Target sequence: MKIYTSAGQELLDTGDDRSGHDLDSIDLSGRDLRHANLEGFNFSDASLRSVDLRNADLYWAIMFRADLTDADLRDAVLRGADLKEARLAGADLRGANLTQDNVGGATQLQGACLANAKLQGALLTGAKYNDATQFPQGFDPEDQGMKKVTR

Starting binder sequence: GEEAGKEVLREIYEEIGLVEEAMKEVEKSDLPPAEAEELSRLLGIARERLIVVSKSDDYEKKRSILDALQGKDPLIKQII

Modelled complex:
Amino acid sequence: MKIYTSAGQELLDTGDDRSGHDLDSIDLSGRDLRHANLEGFNFSDASLRSVDLRNADLYWAIMFRADLTDADLRDAVLRGADLKEARLAGADLRGANLTQDNVGGATQLQGACLANAKLQGALLTGAKYNDATQFPQGFDPEDQGMKKVTR
Amino acid sequence: GEEAGKEVLREIYEEIGLVEEAMKEVEKSDLPPAEAEELSRLLGIARERLIVVSKSDDYEKKRSILDALQGKDPLIKQII
């Protein structure tokens, strides 16, 4: 499967026969995916450690249980993304947009680990979290407009 | 359990039906062409995602993906 920028430039080829924007369990750790068009992609269980996703379009992307440890997500669009149980420890989310999608669907962070993540300037209004979500020291999710849910 | 696995699969098929109905309504809508095209594309991605995950034997993955798309149901139903 080939991954492109939003401008249509090829960034990389996964080298396997995948379809349906399905990169389930792929290992793209350390790769350069800046400006990637990843709208609606499935990264469930993927290894995305230290990946460069700056300015990537991750609208409606599924990253359930993905490992995004130390990923660079600055200015990424994550509207309506599923980040439930994702590992985001040390990730850089400054300026990232984690607000709702065009149909009012919330970005989901239930069970995600954001320990030591950088969140300055991130837009988090309406993003869902639960008691299992871990935040950086001194971060207050309610003050950022996030919504606590039971599951 | 086995009962939970049957329930999640039934919910996936119900969600596919809802998305397909919304796709038909967007085609009939008076929305500006750019907005209609964007909604049709996003609904198409949702449908494809549900079909793919329906074939998975990973209950937690099916549940998570379905829950993410079910969270959009109230607004999808407004399209209908």

The target was a low-complexity protein from Sphingomonadaceae, and the binder an 80-residue miniprotein. The site lay across target loops, with W60, I62, F64 and V103 providing nonpolar surface among charged residues such as D24, E39, D45, D101 and R151. The binder faced it with helices 2 and 3. All structures and binding outcomes described here were computed, and none was measured. Each variant was built on and compared with the baseline, the best design up to that point.

E48→H lowered predicted affinity. On binder helix 2, E48 had rested against target G20, but the variant could not be placed reliably on the target. A rigid imidazole ring may have suited this spot less well than a flexible chain.

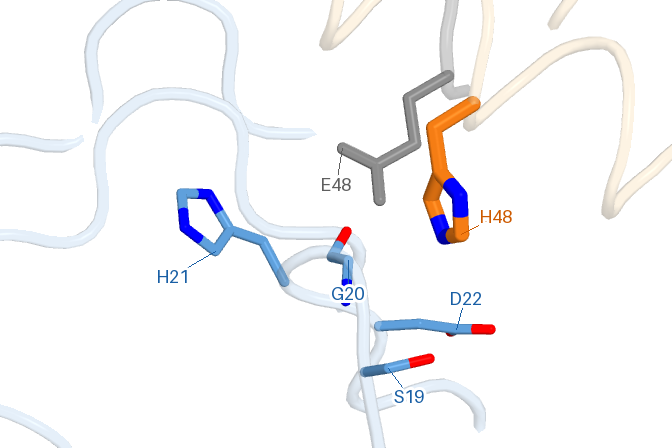
E48→H near target G20, H21 and D22, with the old side chain gray, the new one orange and target residues blue. The close-ups each come from a single predicted structure, whose polar contacts are dashed; the description keeps to bonds found in a majority of the models.

E60→S + K61→F + L75→V sent computed binding sharply down and left the binding geometry uncertain. These helix 3 residues had touched different parts of the target: E60 lay against F64, K61 formed salt bridges with D24 and D45, and L75 covered V103 and G104. Replacing a lysine with a neutral ring beside acidic residues was a plausible cost, although no mutation was tested separately.

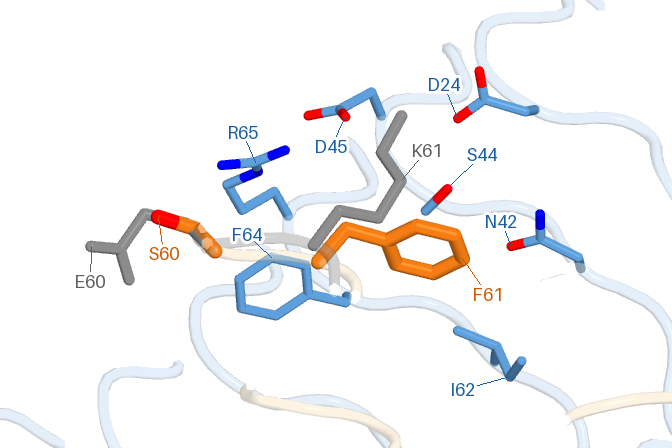
K61→F and E60→S with target D24, D45, F64 and R65.

I45→E was predicted to bind more weakly. Binder I45, on helix 2, had sat against target G40, and no dependable model of the new complex emerged. A carboxylate there may have been costly to desolvate, or repelled by the neighboring target E39.

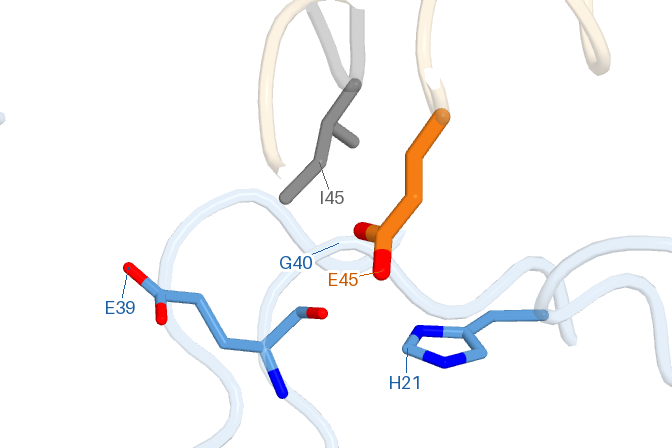
I45→E beside target H21, E39 and G40.

E35→R + E48→K + A68→F raised predicted affinity greatly and became the baseline. On helix 3, A68 had reached only target D82, whereas F68 spread over I62, G80, A81, D82 and Q108, suggesting that the ring filled space alanine had left empty. On helix 2, R35 donated a hydrogen bond to the target N102 backbone, where E35 had made no lasting contact, and K48 stayed against target G20. Binder I76 and I79 also came onto target V103. This variant alone could not apportion the gain.

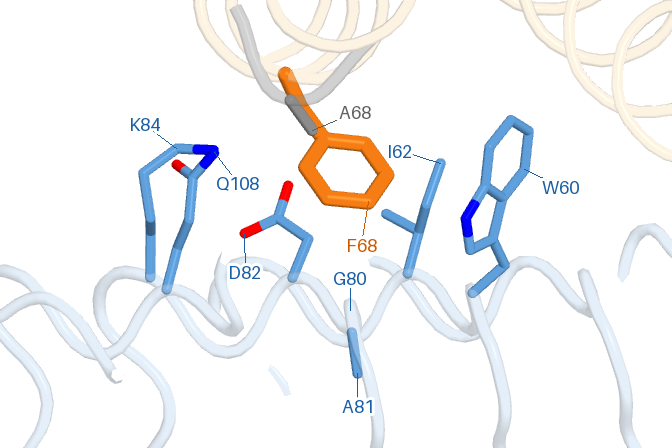
A68→F among target I62, G80, A81, D82 and Q108.

K72→D was computed to be strongly unfavorable. From helix 3, K72 had lain against target W60, hydrogen-bonded to the G80 backbone and paired with D101. D72 formed a salt bridge with target K128 instead, and binder F68 lost contact with target I62. The short acid probably could not replace either lysine's nonpolar stem or its positive tip.

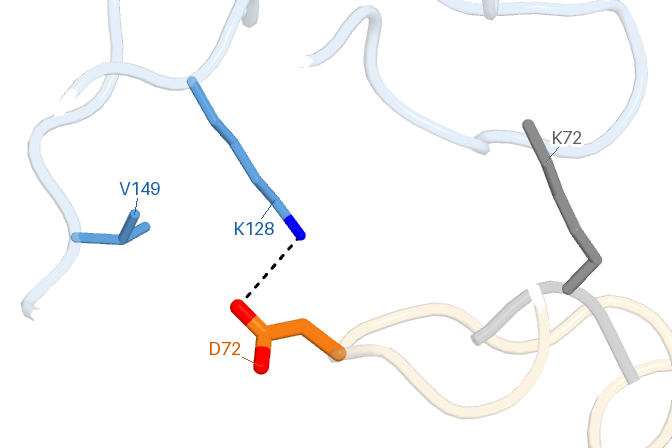
K72→D with target K128 and V149, the old binder superimposed on the new pose.

L42→D + I65→F + K72→P was predicted to destabilize the complex severely, and its arrangement could not be modelled with confidence. Binder L42 had covered target Y59 and W60, I65 had met target I62, and K72 had paired with target D101. Charge against aromatic rings, added bulk and a helix-disrupting proline were each possible causes.

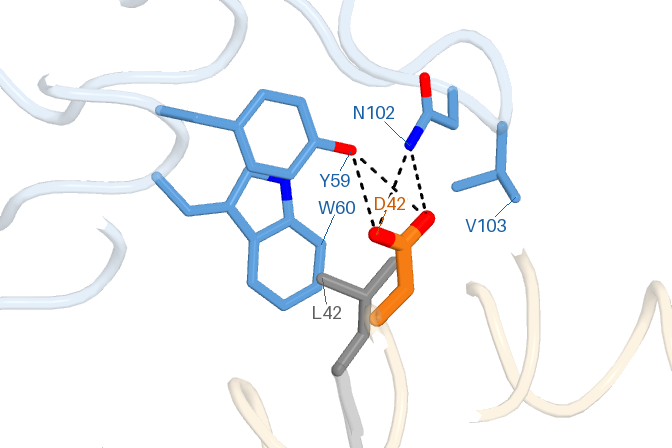
L42→D near target Y59, W60, N102 and V103.

With E38→R + L39→V + L42→F, all on helix 2, predicted affinity was much lower. R38 exchanged the glutamate's hydrogen bond to target N102 for a salt bridge with target E39 and contact with W60. Binder V39 lost the leucine's marginal contact with target V103, while F42 kept target W60 but not Y59. Binder K72 also left W60, so the larger side chains may have disturbed the fit around that ring.

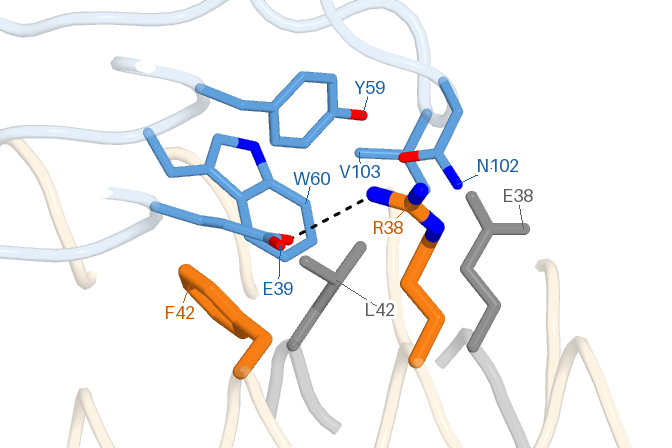
E38→R and L42→F with target E39, Y59, W60 and N102.

K48→R + I65→M + K72→R brought computed binding down. R48 added a hydrogen bond to the target G20 backbone, and M65 remained against target I62. R72 preserved the lysine's interactions and also reached target G105 and the A106 backbone. Elsewhere, binder R49, K61 and F68 lost contact with target I62, F64 and G80, respectively. These mixed changes did not clearly explain the decline.

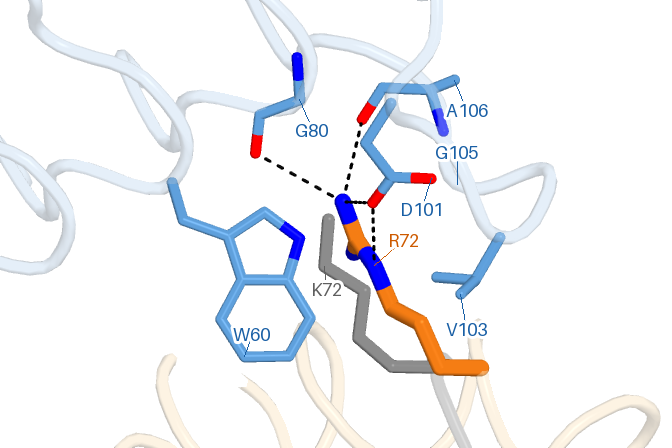
K72→R among target W60, G80, D101, G105 and A106.

E38→F was computed to be unfavorable. The ring lay against target Y59 and N102 but could not reproduce the glutamate's hydrogen bond to N102, and binder R35 lost its bond to that residue's backbone. Polar contact with N102 appeared to be worth more than added aromatic surface.

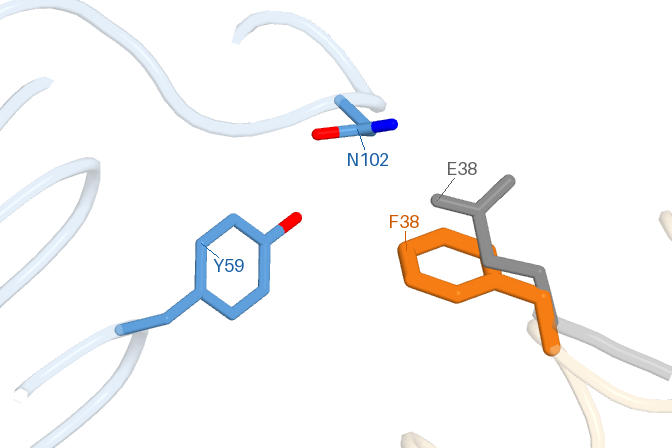
E38→F beside target Y59 and N102.

R49→Q was predicted to bind more tightly and was carried forward as the baseline. On helix 2, R49 had hydrogen-bonded to the backbones of target G20 and G40 and touched N42 and I62. Q49 kept G40 and I62 and bonded to the target W60 backbone in place of G20. Binder V52 settled against target D22 and N42, while K48 left G20. The shorter, neutral amide, able both to donate and to accept hydrogen bonds, may have fitted these loops more closely.

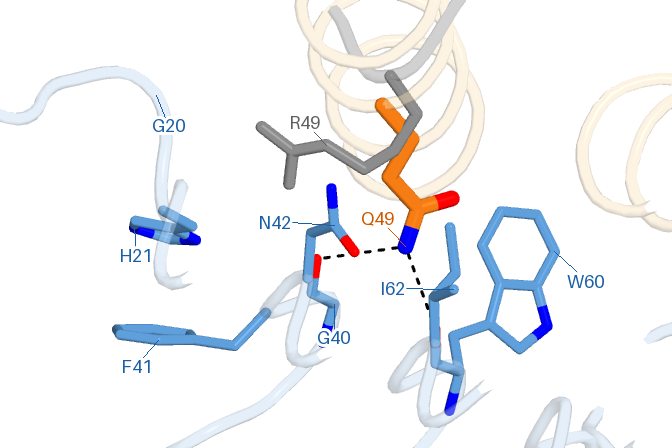
R49→Q with target G20, G40, N42, W60 and I62.

For E38→V + K72→E + L75→M, computed binding fell steeply. V38 only grazed target N102, without a hydrogen bond. E72 abandoned target W60 and D101 for K128, as aspartate had, while M75 touched target W60 as well as V103. The charge reversal at binder position 72 was a likely contributor, given the earlier single mutation, but was not isolated here.

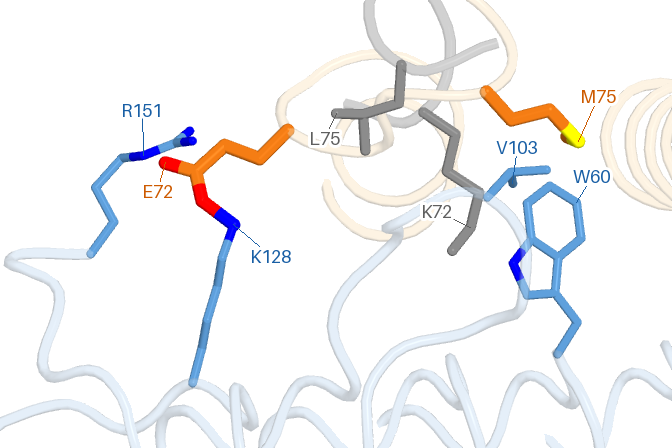
K72→E and L75→M with target W60, V103 and K128, the old binder overlaid on the new pose.

R35→I + Q49→N + F68→A was predicted to bind far more weakly. I35 lost the hydrogen bond to the target N102 backbone. The shorter amide of binder N49 still bonded to target G40 but no longer to W60, and A68 retained only target D82 from the patch that phenylalanine had covered. Each mutation removed an interaction, so any of them could have contributed.

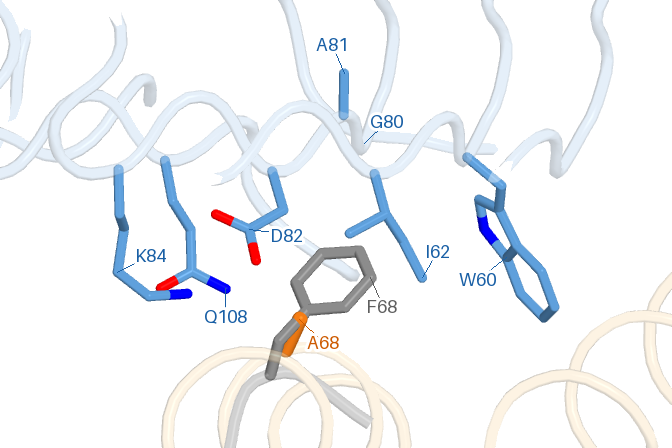
F68→A with target I62, G80, A81, D82 and Q108.

R35→Y gave a lower predicted affinity. Tyrosine found no persistent partner, so the hydrogen bond to the target N102 backbone was lost, and binder I76 and I79 came away from target V103. Arginine's long, flexible donor seemed better able to reach this edge of the site.

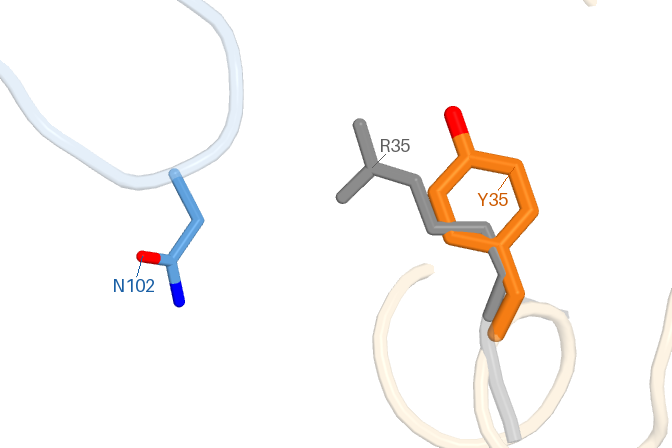
R35→Y near target N102.

F68→A by itself was predicted to destabilize the complex greatly. Alanine merely brushed target D82, K84 and Q108, leaving I62, G80 and A81 without the ring's cover. Binder R35, V52 and I76 also lost contacts with target N102, N42 and V103, respectively. This isolated F68 as a major contributor to computed binding, and suggested that it steadied the wider interface.

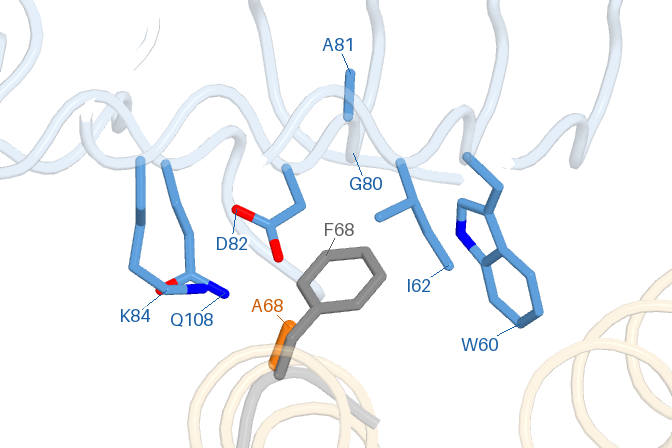
F68→A amid target I62, G80, A81, D82, K84 and Q108.

Computed binding went down with I65→Y + L75→M + I79→L, all on helix 3. Y65 still met target I62 and M75 still met target V103, but L79 no longer held V103. Binder I76 also left V103, and F68 lost target A81. The altered shapes may have loosened the fit of the helix, although their individual effects were unresolved.

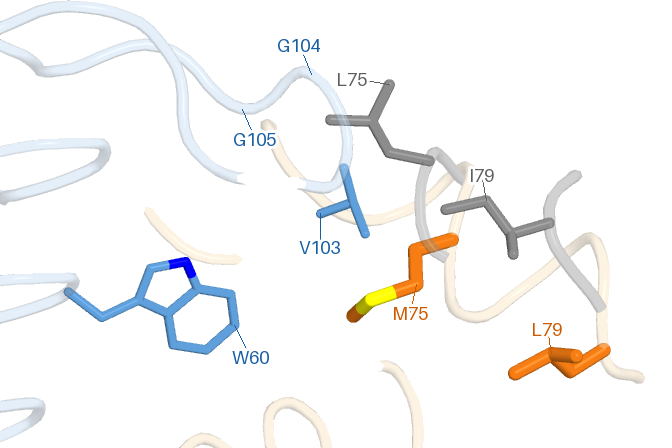
L75→M and I79→L near target W60, V103, G104 and G105.

D67→Y lowered predicted affinity. On helix 3, D67 had formed a salt bridge with target R151. Tyrosine lay against target K84, Q108 and R151, but binder R35, V52 and I76 lost contacts elsewhere. Broader contact apparently did not make up for the missing negative charge in these basic surroundings.

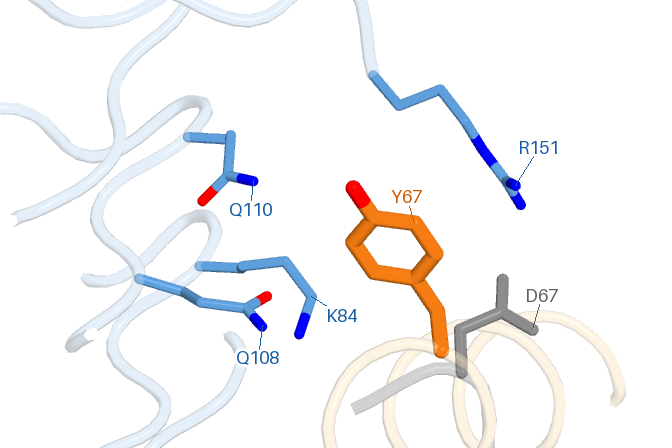
D67→Y with target K84, Q108 and R151.

The best design overall carried E35→R + E48→K + R49→Q + A68→F. Its interface was modelled with confidence, and its predicted affinity was much higher than that of the starting binder.

Final binder sequence: GEEAGKEVLREIYEEIGLVEEAMKEVEKSDLPPARAEELSRLLGIARKQLIVVSKSDDYEKKRSILDFLQGKDPLIKQII

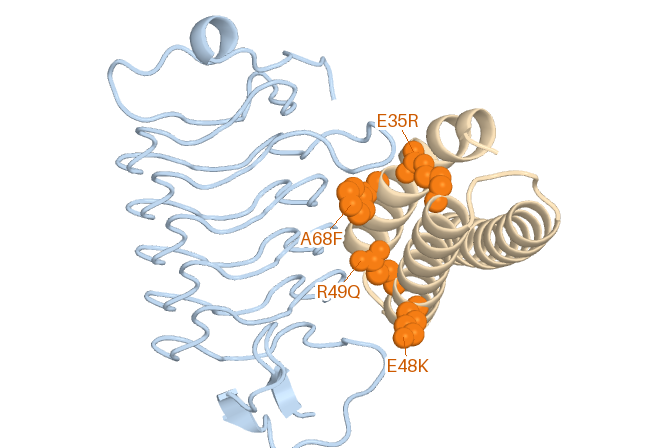
The final complex, with the target pale blue, the binder pale orange and side chains that differ from the start shown as orange spheres.

On helix 3, the predictions favored an aromatic ring at binder position 68, spanning target I62, G80 to D82 and Q108, and a lysine at 72, lying along target W60 and pairing with D101. Alanine at 68 and aspartate at 72 each caused a large predicted loss on their own. Aspartate was preferred over tyrosine at 67, opposite target R151. On helix 2, the predictions favored glutamine at 49 for hydrogen bonds to the target G40 and W60 backbones, arginine at 35 and glutamate at 38 for hydrogen bonds to target N102, and nonpolar isoleucine at 45.

The best design also kept binder K61 by target D24 and D45, with aliphatic side chains at 42 (on target Y59 and W60), 65 (on target I62) and 75, 76 and 79 (on target V103). None of these was mutated alone, so support for them was weaker, and the benefit of lysine at 48 was likewise never isolated. The predictions argued against acids at 45 or 72, histidine at 48, and aromatic rings in place of the polar residues at 35, 38 and 67. Added bulk was favored where it appeared to fill empty space, but not where it displaced a hydrogen bond or salt bridge.